The target was a four-helix bundle protein from Verrucomicrobiae, possibly one domain of a larger chain, and the binder was a nanobody (VHH).

Target sequence: MEEREPTYDLEERTFQFALAVRLCISKFQWTKTQWSDCDQLLRSSGSVAANYIEANNAVSKPDFLFRIRIAKKEASESKLWLRLLGETSENESTQAALSVLFKESDELTRILATILRNSK

Starting nanobody: EVQLVESGGGVVQPGGSLRLSCAASGSVFNIFAMAWYRQAPGKQRELVALIFSVGLAGSADSVKGRFTISRVNAKDTVYLQMNSLRPEDTALYYCYMIQIPRRSTPDYWGQGTLVTVSS

The site spanned two helical stretches of the target, Q16 to K27 and E92 to E104, together with the loop residue F28. It combined nonpolar side chains, including A20, L23, A96, A97, V100 and L101, with polar and charged ones such as K27, E92, S93 and K103. Residues were numbered sequentially along each chain, not by an antibody scheme. All structures and binding effects described here came from computation, not experiment.

The starting nanobody met the site with all three CDR loops and part of its framework, where Y37 and R45 engaged target E92 and L47 lay against target A96. In each round, a script mutated the nanobody, and the variant was compared with the working design, the best obtained up to that point.

Round 1 introduced F32L+I98L. In CDR1, F32 had packed against target L23, C24, K27, F28 and A97, while I98 in CDR3 had rested on target K27. The modelled interface improved, and the variant became the working design. The smaller L32 kept target L23 and K27, and L98 now reached target F28 and S93. Binder F52 picked up target C24, and binder V54 exchanged packing on target A20 for a backbone hydrogen bond to target Q16. Removing the ring may have let the loops settle differently, although neither mutation could be credited alone.

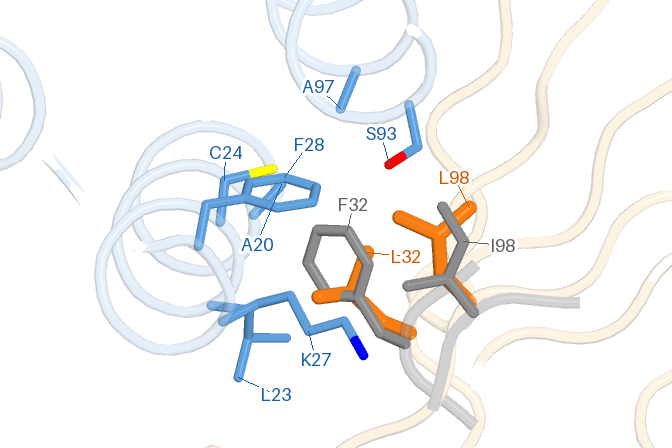
F32L+I98L near target L23, K27, F28 and S93, with old side chains in gray, new ones in orange and target residues in blue. Here and below, any dashes link polar atoms that lie close in one sampled model; the discussion ignores those that don't recur across predictions.

Round 2 combined F52Q+L56F+L98I+R102H. In CDR2, F52 had covered target A20, C24, A97, V100 and L101, and L56 had touched target E104. In CDR3, L98 had met target F28 and S93, whereas R102 had no steady partner. The result was a large predicted loss, and the variant was discarded. It could not be placed reliably on the target. A polar amide on the nonpolar patch beneath F52 was one plausible cause among several.

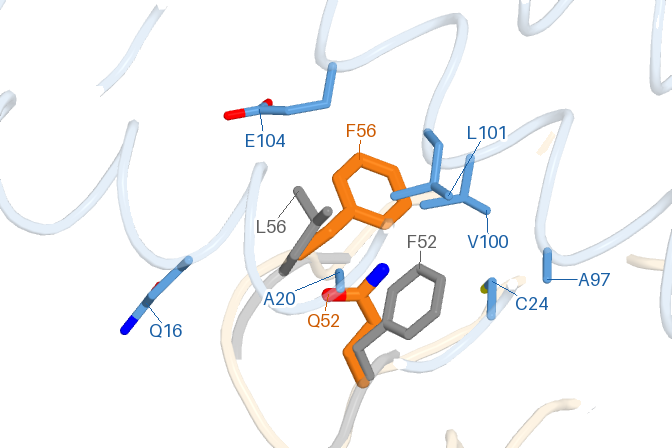
F52Q+L56F laid onto the earlier design's pose, near target A20, A97, V100, L101 and E104.

Round 3 tested L56F+Q99E+R102N+D107T. Besides L56 on target E104 and the unengaged R102, this altered Q99, whose backbone hydrogen-bonded to target K27, and D107, which formed a salt bridge with that lysine. The variant was a far poorer predicted binder and was dropped. With no dependable pose, the effect of a bulky ring at 56 could not be separated from that of rearranging the CDR3 charges.

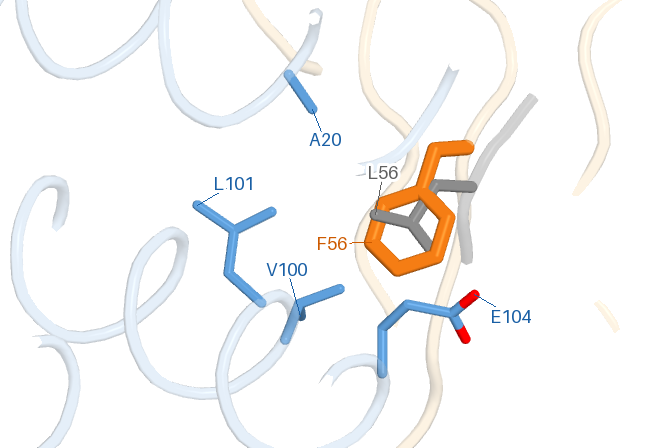
L56F beside target A20, V100, L101 and E104.

Round 4 paired G58I+Y96S. G58 in CDR2 had only grazed target V100, and Y96 in CDR3 had both packed against and hydrogen-bonded to target S93. Predicted binding was essentially unchanged, so the working design stood. I58 reached target V100, K103 and E104, but S96 held no steady contact. Binder D107 left target K27 to hydrogen-bond with target S93, and binder V54 regained target A20. The gains and losses may have cancelled.

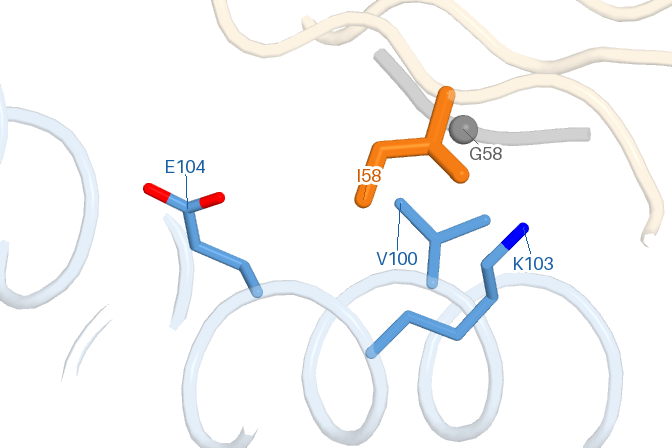
G58I next to target V100, K103 and E104.

Round 5 made L50I+L98F, replacing the CDR2 leucine on target A96 and V100 and the CDR3 leucine on target F28 and S93. The modelled interface deteriorated sharply, and neither mutation was kept. No convincing complex emerged. Both positions remained hydrophobic, which suggested a problem of shape or size at one or both.

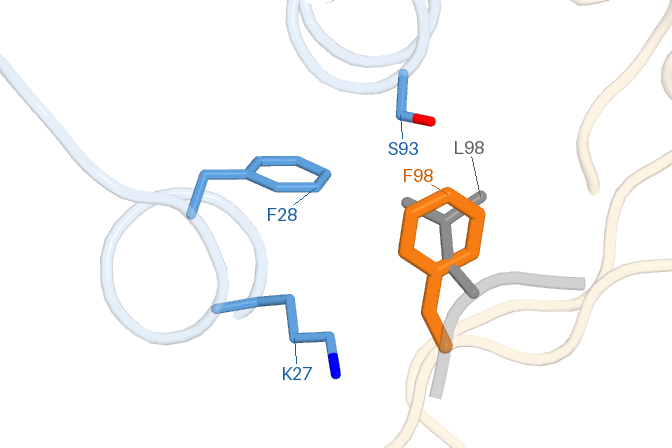
L98F near target K27, F28 and S93.

Round 6 examined R102G+T105S in CDR3, where R102 had lacked a stable contact and T105 had just brushed target K27. There was no clear predicted gain or loss, and the working design was retained. G102 and S105 remained similarly uninvolved, although binder L98 added packing on target K27. These positions probably contributed little to the interface.

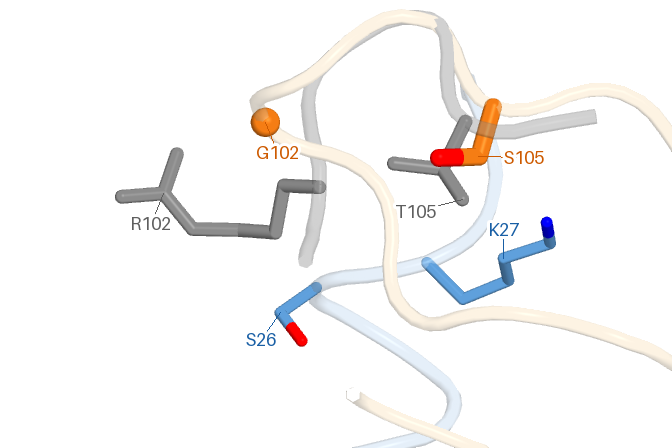
T105S+R102G with target S26 and K27.

Round 7 brought together L32V+L56N+L98I+D107E. L32 had packed on target L23 and K27, L56 on target E104, and L98 on target F28 and S93, while D107 had paired with target K27. A large predicted loss followed, and the set was rejected. The binding mode became uncertain. Three mutations preserved chemical class and L56N added polarity, but this round could not show which mattered.

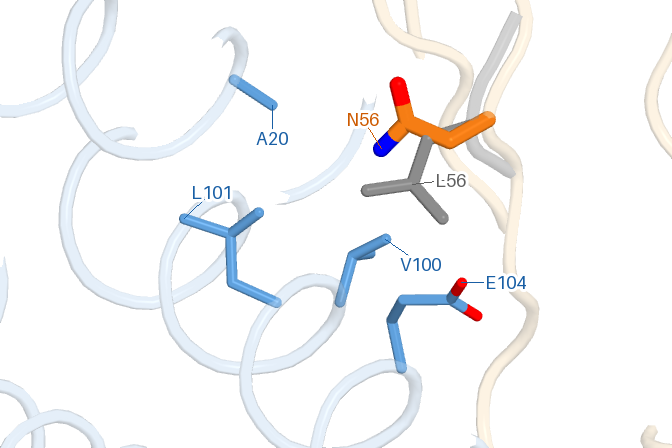
L56N laid onto the earlier design's pose, beside target A20, V100, L101 and E104.

Round 8 applied L32N+L56R+Y96W+L98F. The original residues had contacted target L23 and K27 (L32), E104 (L56), S93 (Y96), and F28 and S93 (L98). This was a much poorer predicted binder, and it was set aside. No reliable pose was found. Lost nonpolar packing at 32 and 56, or crowding by two enlarged side chains near target S93, could have been responsible.

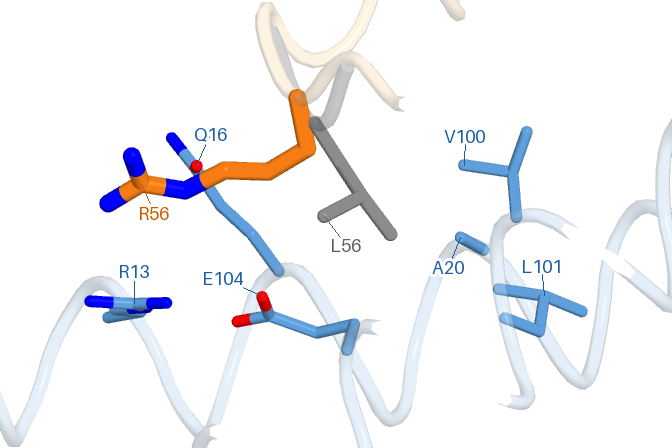
L56R laid onto the earlier design's pose, with target R13, Q16, A20 and E104.

Round 9 tried L56R+G58L+S59E+L98H. In CDR2, L56 had touched target E104, G58 had skimmed target V100, and the S59 backbone had hydrogen-bonded to target K103. L98 had lain against target F28 and S93. The modelled interface deteriorated severely, leaving the working design in place. Although R56 and E59 offered charges complementary to target E104 and K103, no trustworthy pose resulted. Any such attraction was apparently too little to offset the other effects of the mutations.

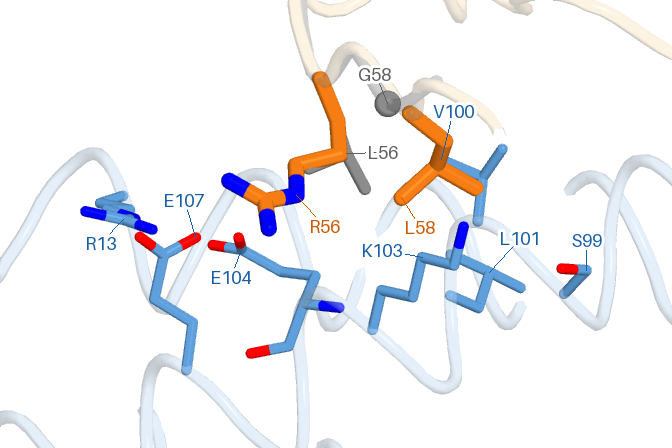
L56R+G58L laid onto the earlier design's pose, near target V100, K103, E104 and E107.

Round 10 made the single mutation L32A, trimming the side chain that packed on target L23 and K27. The predicted loss was large, and leucine was kept. The model no longer settled on a pose. Since both phenylalanine and leucine had supported a complex, alanine was probably too short to supply the nonpolar contact needed there.

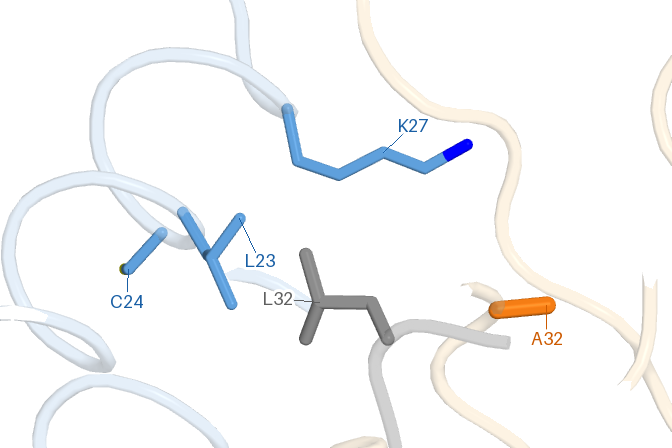
L32A facing target L23, C24 and K27.

Round 11 tested D107E alone, lengthening the acid that formed a salt bridge with target K27. The variant was a poorer predicted binder and was not adopted. The pose shifted, E107 found no steady partner, and binder V54 lost its backbone hydrogen bond to target Q16. In round 4, D107 had given up the salt bridge without an overall penalty but had found target S93 instead. The longer glutamate may have suited neither partner.

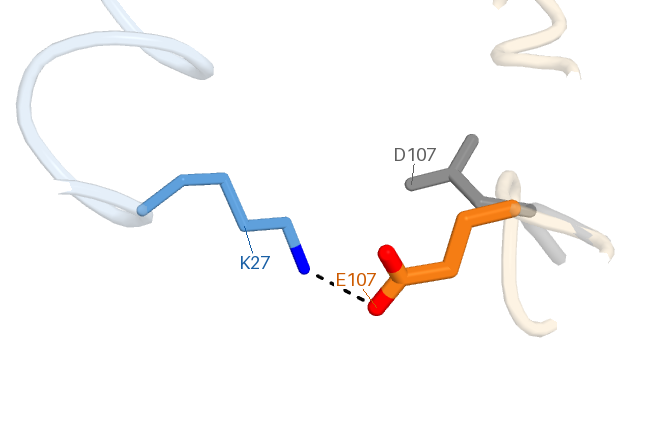
D107E and target K27, with the old binder laid onto the new pose.

Round 12 isolated L56N, at the leucine that packed against target E104. The modelled interface deteriorated greatly, so the mutation was discarded. The nanobody had no well-defined placement. Asparagine is close to leucine in size but polar, suggesting that the position needed nonpolar surface despite its acidic neighbor. This mutation could by itself have accounted for round 7.

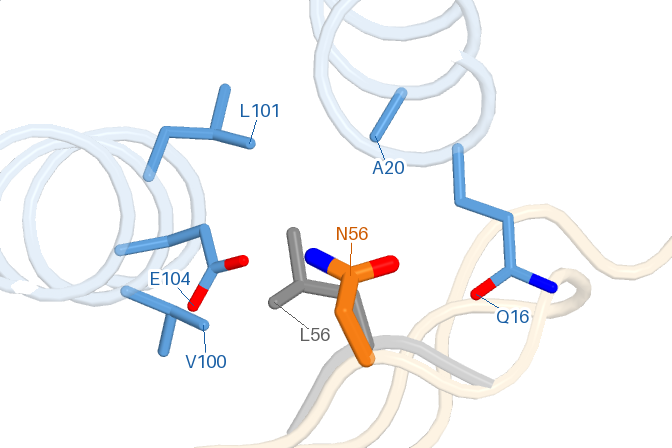
L56N laid onto the earlier design's pose, among target Q16, A20, V100, L101 and E104.

Round 13 isolated L50I, where leucine had rested on target A96 and V100. It produced a large predicted loss and was rejected. Again the pose was unresolved. Isoleucine has the same volume but branches nearer the backbone, so the fit against this helix probably depended on leucine's shape. That would also have sufficed to explain round 5.

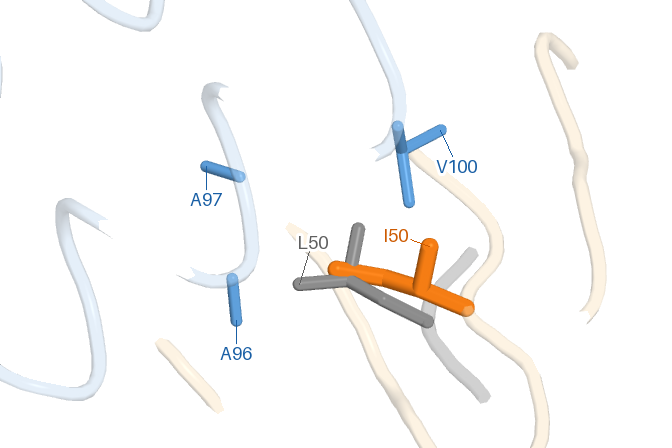
L50I against target A96, A97 and V100.

Round 14 combined F52L+D107T, removing the ring that covered target A20, C24, A97, V100 and L101 and the acid that paired with target K27. The variant was a far poorer predicted binder and was not carried forward. No credible complex was obtained. Leucine may have underfilled the space between the helices, but D107T, also present in round 3, could have contributed.

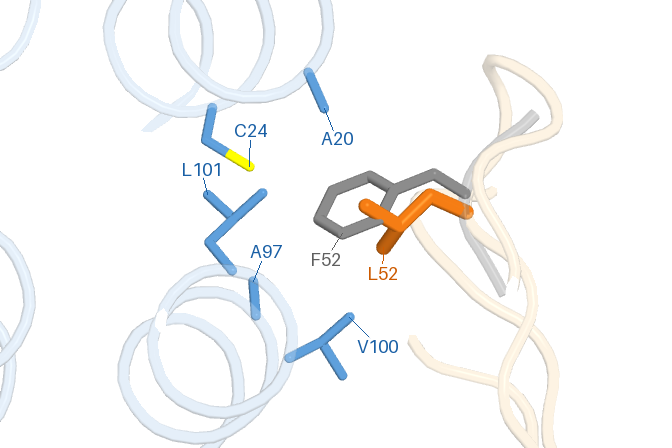
F52L over target A20, C24, A97, V100 and L101.

Round 15 placed L56H at the leucine adjoining target E104. The predicted loss was again large, and the working design stayed as it was. The pose could not be established. Histidine is both polar and ring-shaped, and together with the asparagine result this pointed to a preference for an aliphatic side chain.

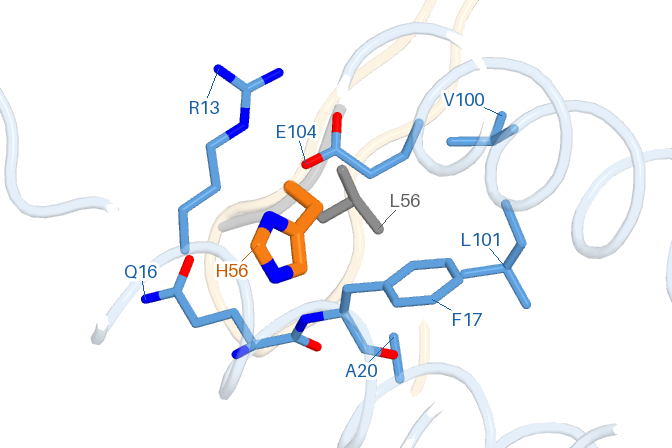
L56H laid onto the earlier design's pose, near target Q16, F17, A20 and E104.

Round 16 made Y96Q, replacing the tyrosine that packed on and hydrogen-bonded to target S93. The modelled interface improved greatly, and this variant became the working design. Q96 kept the hydrogen bond without the ring's packing. Binder L56 gained target F17, while binder F52 lost target C24 and binder L98 lost target F28. A slimmer, flexible side chain may have allowed better seating while still reaching S93, which serine had not done in round 4. The contacts alone did not explain the size of the gain.

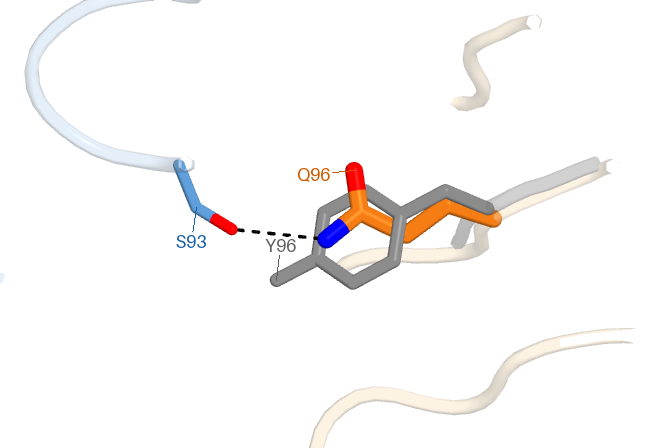
Y96Q beside target S93.

Round 17 introduced L56V+L98I+I100R+P101L. L56 had packed on target F17 and E104, L98 on target S93, and I100 on target L23, while P101 had only lightly touched target K27. The variant was a better predicted binder and became the working design. V56 packed on target Q16, A20 and E104, and I98, restored to its starting identity, returned to target K27. R100 still lay on target L23, presumably through its aliphatic stem, and binder L101 remained marginal. Binder V54 regained target A20, while binder S59 lost its hydrogen bond to target K103 and binder D107 its salt bridge with target K27. Compact, nonpolar valine may have fitted closer to the Q16 helix, but no mutation was isolated. L98I, also present in rounds 2 and 7, was evidently tolerated in this setting.

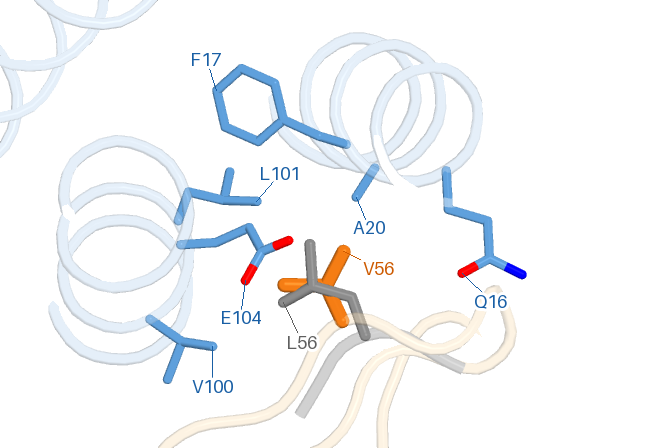
L56V among target Q16, F17, A20, V100, L101 and E104.

The round 17 variant was the best overall, a far better predicted binder than the starting nanobody, with a confidently modelled interface. It carried F32L+L56V+Y96Q+I100R+P101L. In this complex, binder D107 hydrogen-bonded to target S93, and framework residue D61 formed a salt bridge with target K103.

Final nanobody: EVQLVESGGGVVQPGGSLRLSCAASGSVFNILAMAWYRQAPGKQRELVALIFSVGVAGSADSVKGRFTISRVNAKDTVYLQMNSLRPEDTALYYCQMIQRLRRSTPDYWGQGTLVTVSS

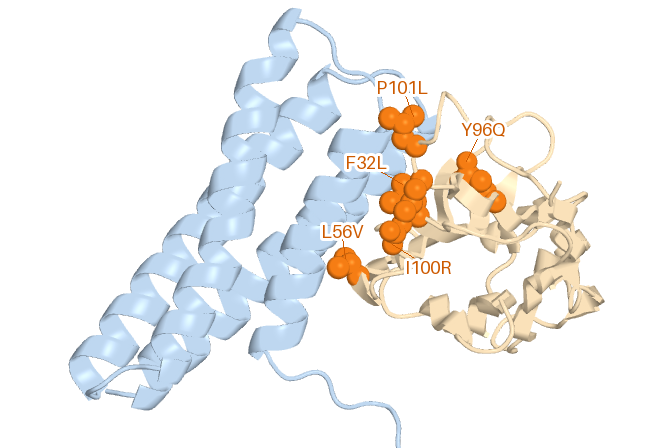
The final complex, with the target in pale blue, the binder in pale orange and side chains differing from the start as orange spheres.

Overall, the predictions favored a closely fitted nonpolar core. Binder L50 lay on target A96 and V100, and F52 bridged target A20, A97, V100 and L101, although F52 was never mutated alone. Position 56 favored an aliphatic side chain, leucine or valine, beside target E104, and position 32 needed enough hydrophobic bulk to reach target L23 and K27. Leucine and isoleucine both served at 98. Around this core, the models favored glutamine at 96 and aspartate at 107, both hydrogen-bonding to target S93. They also retained the salt bridge from binder R45 to target E92 and backbone hydrogen bonds from binder V54 and Q99 to target Q16 and K27. Positions 102 and 105 appeared tolerant.

The predictions argued against alanine at 32, isoleucine at 50, asparagine or histidine at 56, and glutamate at 107. Phenylalanine or arginine at 56 and aromatic residues at 98 appeared only in combinations with large predicted losses, so the evidence against them was weaker. Even conservative substitutions could be costly, and the models favored matching side-chain shape as well as chemical class.